# Side-chain variants of a minibinder against a Pelotomaculum nucleoid-associated protein

The starting design was an 85-residue helical minibinder that laid its second and third helices against a nucleoid-associated protein from Pelotomaculum. All structures and binding effects described here came from computation rather than experiment.

Target sequence: MTGNMGEIFSEMQNLQQELKNKTVEVSEGDGAFSVVINGHQEVLAVKLDPAALSAENAEQLQNTVAVAINRAIWESKQMLKYELSKITGGLNLPNFPGLF

Starting design: SSGRPRTPREDEEFVRMLERNLARVRRLARRTRGAPALATLQILESAILDWKARVEAGDQEVDVEDVKEVLRLGMEAYAKIVARE

Here is the predicted structure of the unmutated complex.
């Protein structure tokens, strides 16, 4: 229905603005590394457990960081998918395969 | 709205306008990377395809001025989103 489209476009603009404030936090390695990213996938914070900062554990820590970052990116995409589905659910539109 | 049925020529012009906008939306989508911007174009694409099918089927409830307004609003939203990204 054409009457709902203006509201959907307005809500899409609002979502774009709100993505900076929507965050996910991921922690890996039993707290060795944590990362917070927002809906634009900007890194807002990282935390390292000082006990994880040894030469003997460097390779393990690097792997832990990569896992955490990849999971954070995935969770950010799921959050965006959810927010988009709330905006478009009234239109019964097709999936957005190129979006994710 | 006017309430009189569109003529076949008016329907042809309506379809051609929709086809021009569809081509524009698809061209922009190929170069758009931001998720809200791309979703906006995909919503427009879906709407244009639906309107085109309905006009081609003789649906008189698809109003050309309403369609033009939605296209304007959608393209304005797209431009604002891209400018902020």

Binder residues Thr40, Ile43, Leu44, Val70, Leu73 and Ala77 surrounded target Phe9. Further along that target helix, Met12, Gln13 and Gln16 met binder Ile81, while binder Leu38 and Gln42 reached the target loop bearing Phe96 and Leu99. Each candidate added one mutation to the current lead, initially this design.

## G74Y

Binder Gly74, in helix 3, only grazed target Phe9. With tyrosine in its place, the binder was predicted to bind far less strongly. No reliable pose emerged, possibly because a large ring could not fit where there had been no side chain.

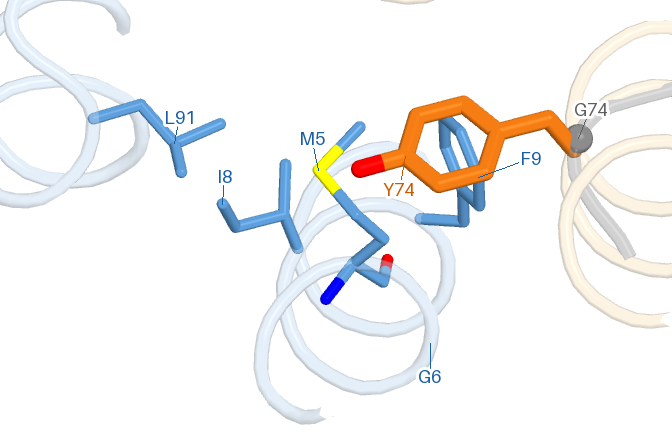
G74Y overlaid on the lead's pose, with the old residue gray, the new one orange and target residues, including Met5 and Phe9, blue. Dashes in these pictures mark polar contacts in a single prediction; the text counts only contacts that most of the models share.

## Q42A

Binder Gln42, in helix 2, rested on target Phe96. The predicted consequence of shortening it to alanine was strengthened binding, and this candidate became the current lead. Ala42 kept the Phe96 contact, and binder Leu38 gained target Gly98. A methyl group probably suited this hydrophobic loop better than a polar amide.

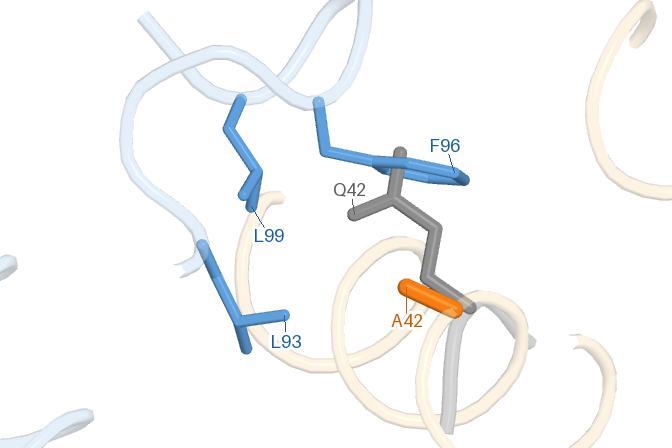
Q42A beside target Leu93, Phe96 and Leu99.

## I43R

In the current lead, Ile43 of helix 2 lay against target Met5 and Phe9. With arginine included here, the binder was expected to underperform the lead by a wide margin. It could not be placed on the target with confidence, plausibly because a long, charged side chain is costly to bury among nonpolar ones.

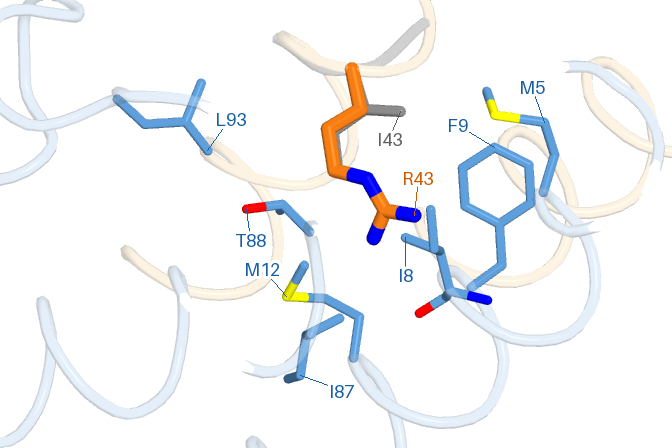
I43R overlaid on the lead's pose, near target Met5, Ile8, Phe9 and Met12.

## R84G

Binder Arg84, near the end of helix 3, leaned on target Gln17 and hydrogen-bonded to it. Computationally, the glycine candidate bound comparably to the current lead, which was kept. Gly84 only brushed target Gln16, while binder Ala42 gained target Leu93 and binder Glu85 gained Gln16. The hydrogen bond appeared dispensable.

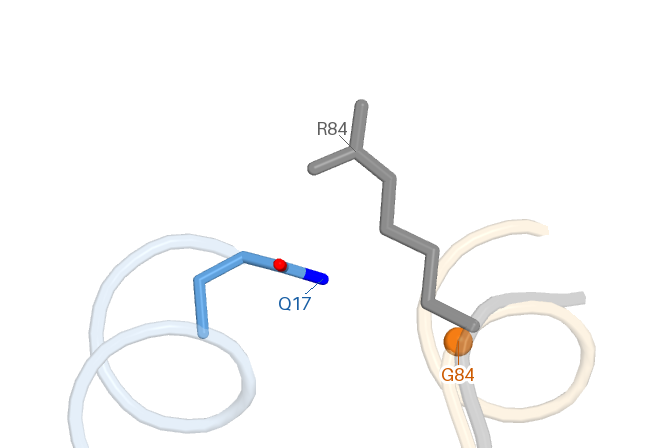
R84G beside target Gln17.

## A39F

Binder Ala39, in helix 2, touched target Met12 and Leu84. The phenylalanine variant was predicted to be affinity-lowering. Its ring kept both partners and added target Thr88 and Phe100, but binder Leu38 lost target Gly98. The extra bulk may have nudged the loop out of place.

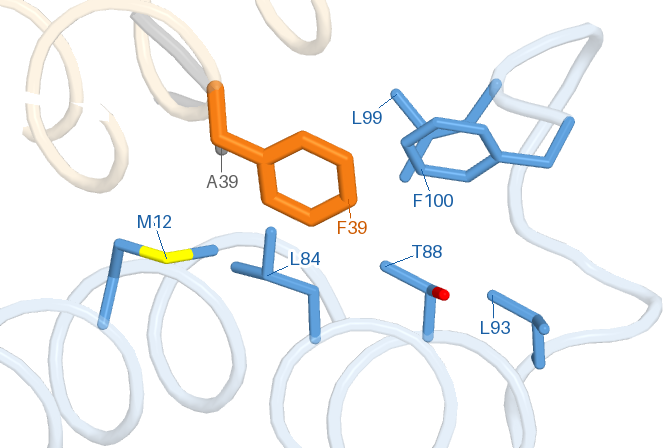
A39F among target Met12, Leu84, Thr88 and Phe100.

## G74F

Binder Gly74, at the margin of target Phe9, was next replaced with phenylalanine. This seemed to leave modelled affinity lower. The ring met target Met5 and Phe9, and binder Ile43 and Glu45 gained contacts, but binder Ala35 lost target Leu80 and binder Pro36 lost target Met12 and Gln16. Together with G74Y, this suggested that a ring here could not be housed without shifting the binder.

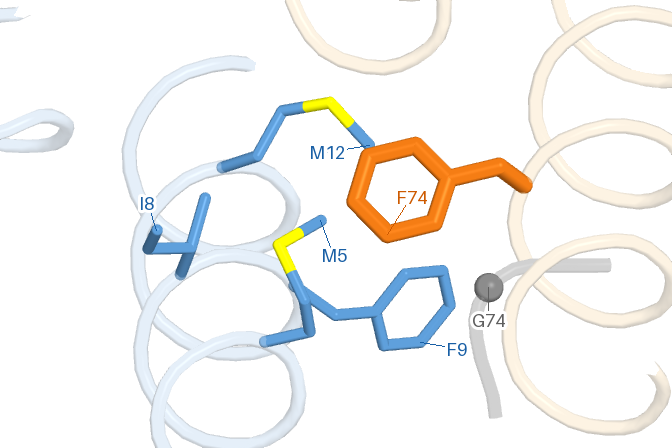
G74F near target Met5, Ile8, Phe9 and Met12.

## A77Y

Binder Ala77, in helix 3, sat against target Phe9 and Gln13. When it was changed to tyrosine, the binder was predicted to bind less strongly. Tyr77 had the same partners, but binder Ile43 lost Phe9, a possible sign of crowding around that ring.

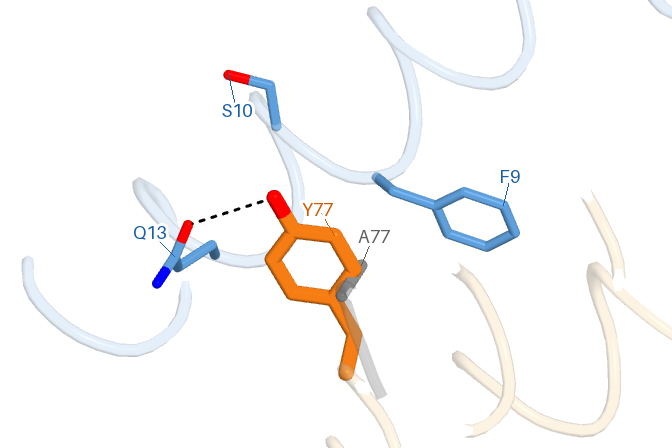
A77Y beside target Phe9, Ser10 and Gln13.

## L73S

Binder Leu73, in helix 3, also contacted target Phe9. The computed consequence of serine here was preserved binding, and the lead was unchanged. Ser73 scarcely reached Phe9, and binder Ile43 again lost that contact. Leu73 thus seemed peripheral, and losing the Ile43 contact was not necessarily harmful by itself.

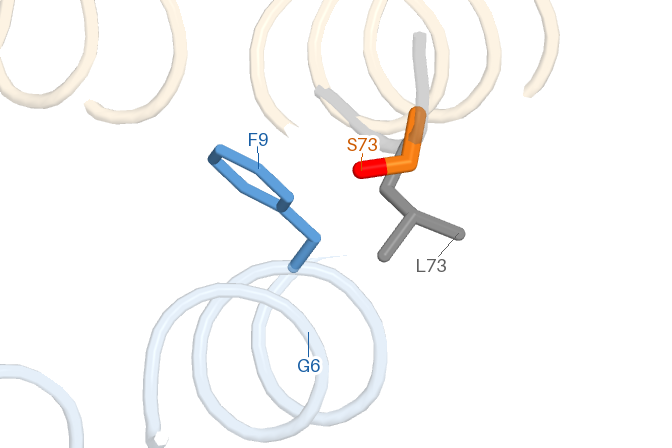
L73S near target Gly6 and Phe9.

## R84A

Binder Arg84, still hydrogen-bonded to target Gln17, was changed to alanine. With this mutation included, the candidate was expected to outbind the current lead, and replaced it. Ala84 only skimmed target Gln16. Binder Ala42 gained target Leu93, and binder Ile43 gained target Ile8 and Met12, whereas binder Ala35 lost target Leu80, and binder Pro36 and Ala39 lost Met12. Alanine favors a helix much more than glycine does, which might explain why the two ways of removing arginine differed.

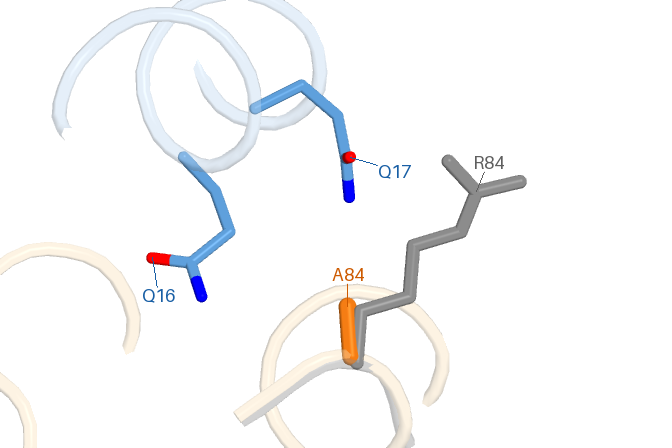
R84A beside target Gln16 and Gln17.

## L38P

Binder Leu38, in helix 2, lay along target Phe96, Gly98 and Leu99. Computationally, the proline candidate compared unfavorably with the current lead. Pro38 made no lasting target contact, binder Glu45 lost target Pro94 and Phe96, and binder Ile43 lost target Ile8, although the contacts shed with R84A returned. Proline, which lacks a backbone amide hydrogen, may have distorted the helix and loosened its hold on the loop.

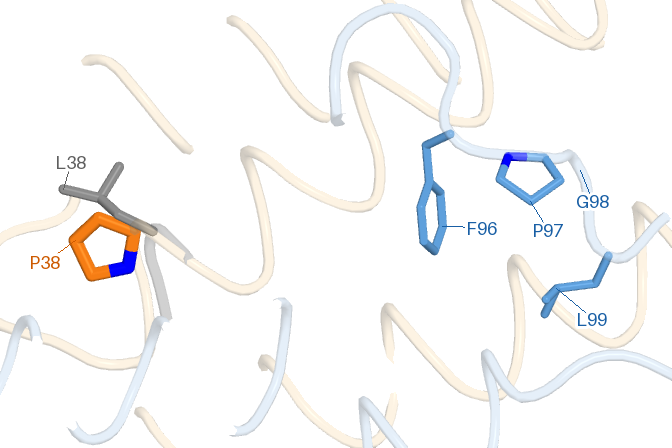
L38P beside target Phe96, Pro97, Gly98 and Leu99.

## P36V

Binder Pro36, early in helix 2, touched target Gln16 and Leu19. The valine variant was predicted to be affinity-enhancing and became the current lead. Val36 kept Gln16 and exchanged Leu19 for target Met12, whose flexible nonpolar side chain probably fitted well against valine's methyl groups.

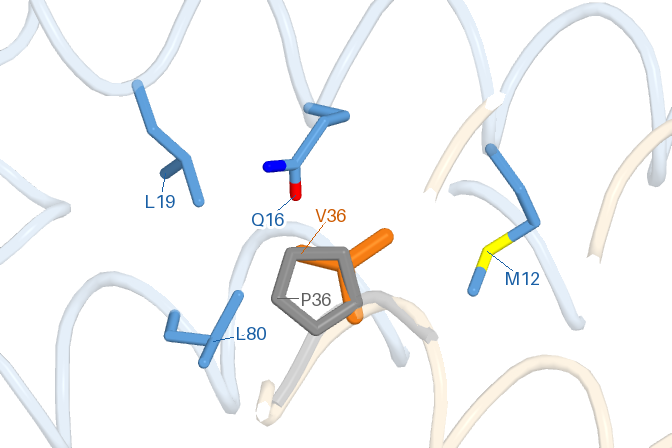
P36V among target Met12, Gln16, Leu19 and Leu80.

## V70F

Binder Val70, in helix 3, now rested on target Met5. Phenylalanine here appeared to leave computed affinity lower. Phe70 touched both Met5 and target Phe9, and binder Val36 gained target Leu15, so the contacts did not explain the decline.

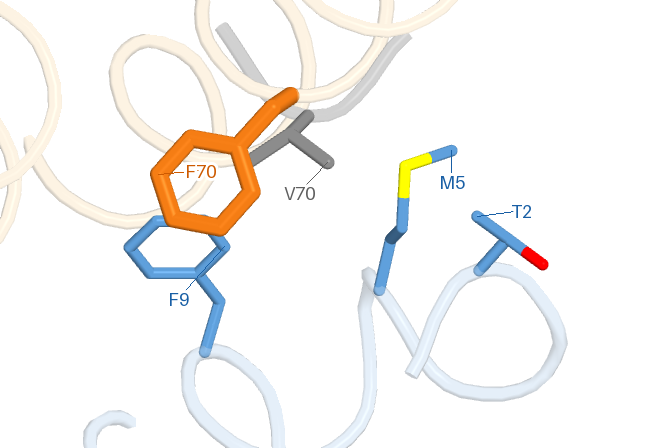
V70F near target Thr2, Met5 and Phe9.

## L38R

Binder Leu38 still contacted target Phe96, Gly98 and Leu99. With arginine substituted, the binder was predicted to bind about as strongly, and the lead stood. Arg38 traded that packing for a hydrogen bond to the backbone of target Pro97. Unlike proline, arginine could presumably maintain both the helix and a link to the loop.

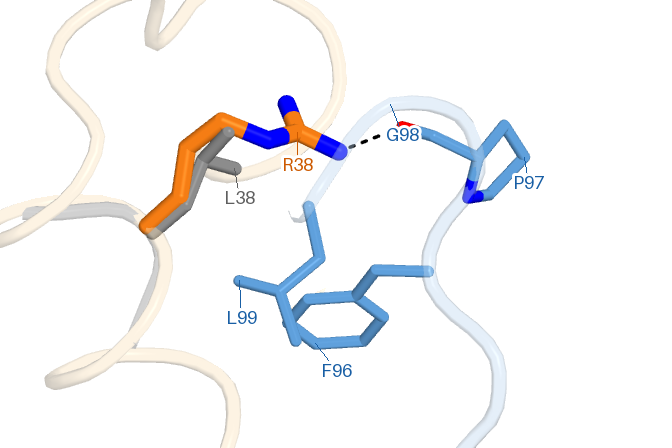
L38R alongside target Phe96, Pro97, Gly98 and Leu99.

## E45F

Binder Glu45, in helix 2, lay against target Pro94 and Phe96. The modelled result of introducing phenylalanine was preserved binding, and the mutation was not carried forward. The ring touched the same two residues, suggesting that neither charge nor aromaticity was decisive here.

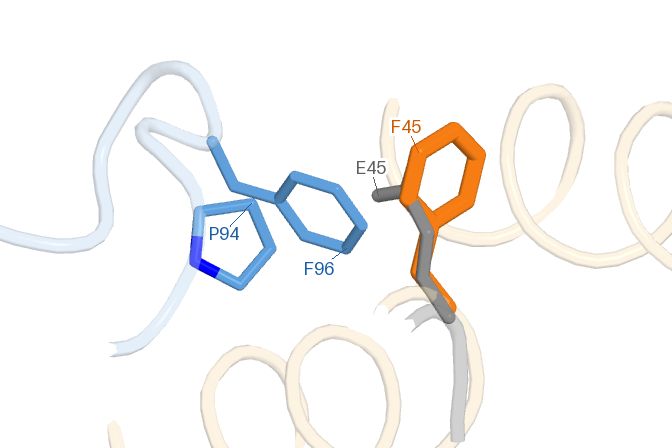
E45F beside target Pro94 and Phe96.

## T40Y

Binder Thr40, in helix 2, abutted target Phe9. A binder carrying tyrosine here was expected to fall far short of the current lead. Tyr40 hydrogen-bonded to the backbone of target Phe9 and Gln13 and touched Phe9 and Met12. Binder Ile43 and Ala47 gained contacts near the target's N-terminus, but binder Val36, Ile43 and Ala77 lost Met12, Phe9 and Gln13, respectively. The ring probably acted as a wedge, at a cost its hydrogen bonds could not repay.

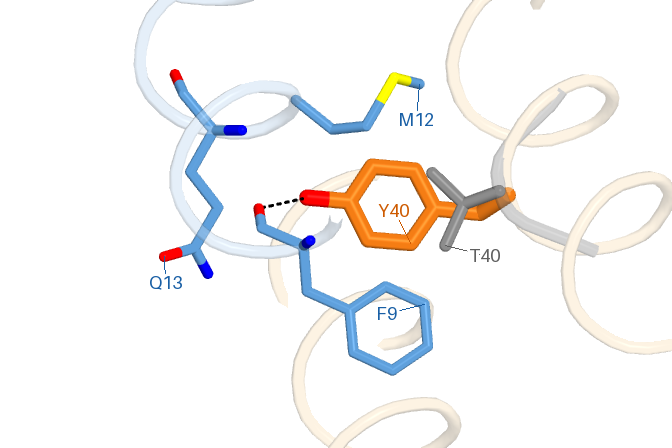
T40Y among target Phe9, Met12 and Gln13.

## V70A

Binder Val70, in contact with target Met5, was trimmed to alanine. Computationally, this candidate bound comparably to the current lead and did not replace it. Ala70 still reached Met5, so the position seemed to tolerate losing bulk better than gaining it.

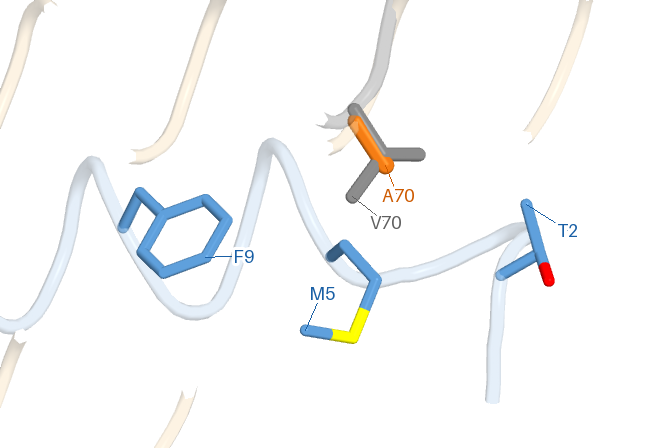
V70A near target Thr2, Met5 and Phe9.

## A77L

Binder Ala77, against target Phe9 and Gln13, was changed to leucine. The prediction classed this variant as affinity-lowering. Leu77 added target Met12 and binder Leu73 regained Phe9, but binder Val36 lost Met12, and binder Thr40 and Ile43 lost Phe9. As with tyrosine, a larger side chain apparently displaced helix 2 contacts.

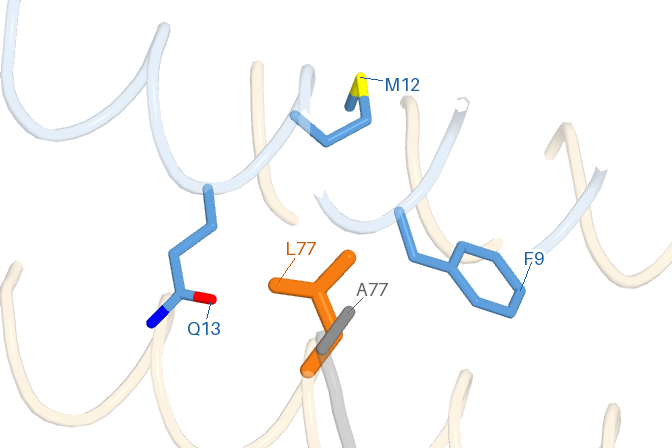
A77L beside target Phe9, Met12 and Gln13.

## The design combining Q42A, R84A and P36V

The highest-ranked design carried these three mutations. It had a confidently modelled interface and was predicted to bind far better than the starting design.

Final design: SSGRPRTPREDEEFVRMLERNLARVRRLARRTRGAVALATLAILESAILDWKARVEAGDQEVDVEDVKEVLRLGMEAYAKIVAAE

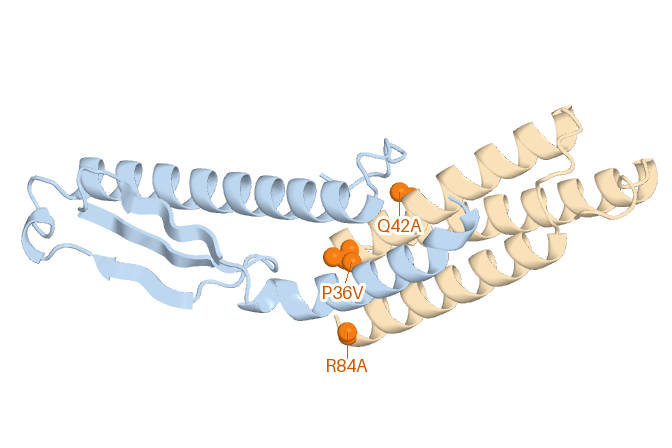
The final complex, with the target pale blue, the binder pale orange and side chains that differ from the start as orange spheres.

The predictions favored a close, largely nonpolar fit around target Phe9 and Met12, supplied by binder Val36, Thr40, Ile43, Leu44, Ala77 and Ile81. Against the target loop around Phe96, they preferred alanine to glutamine at binder position 42, and accepted leucine or arginine at 38 and glutamate or phenylalanine at 45. Binder positions 70 and 73 tolerated smaller residues, and at 84 alanine outranked a hydrogen-bonding arginine.

They favored keeping binder Ala39, Thr40, Gly74 and Ala77 small, and avoiding arginine at 43, proline at 38 and phenylalanine at 70. Near target Phe9 and Met12, compact side chains that left their neighbors' packing intact were predicted to serve better than bulky ones that made additional contacts of their own.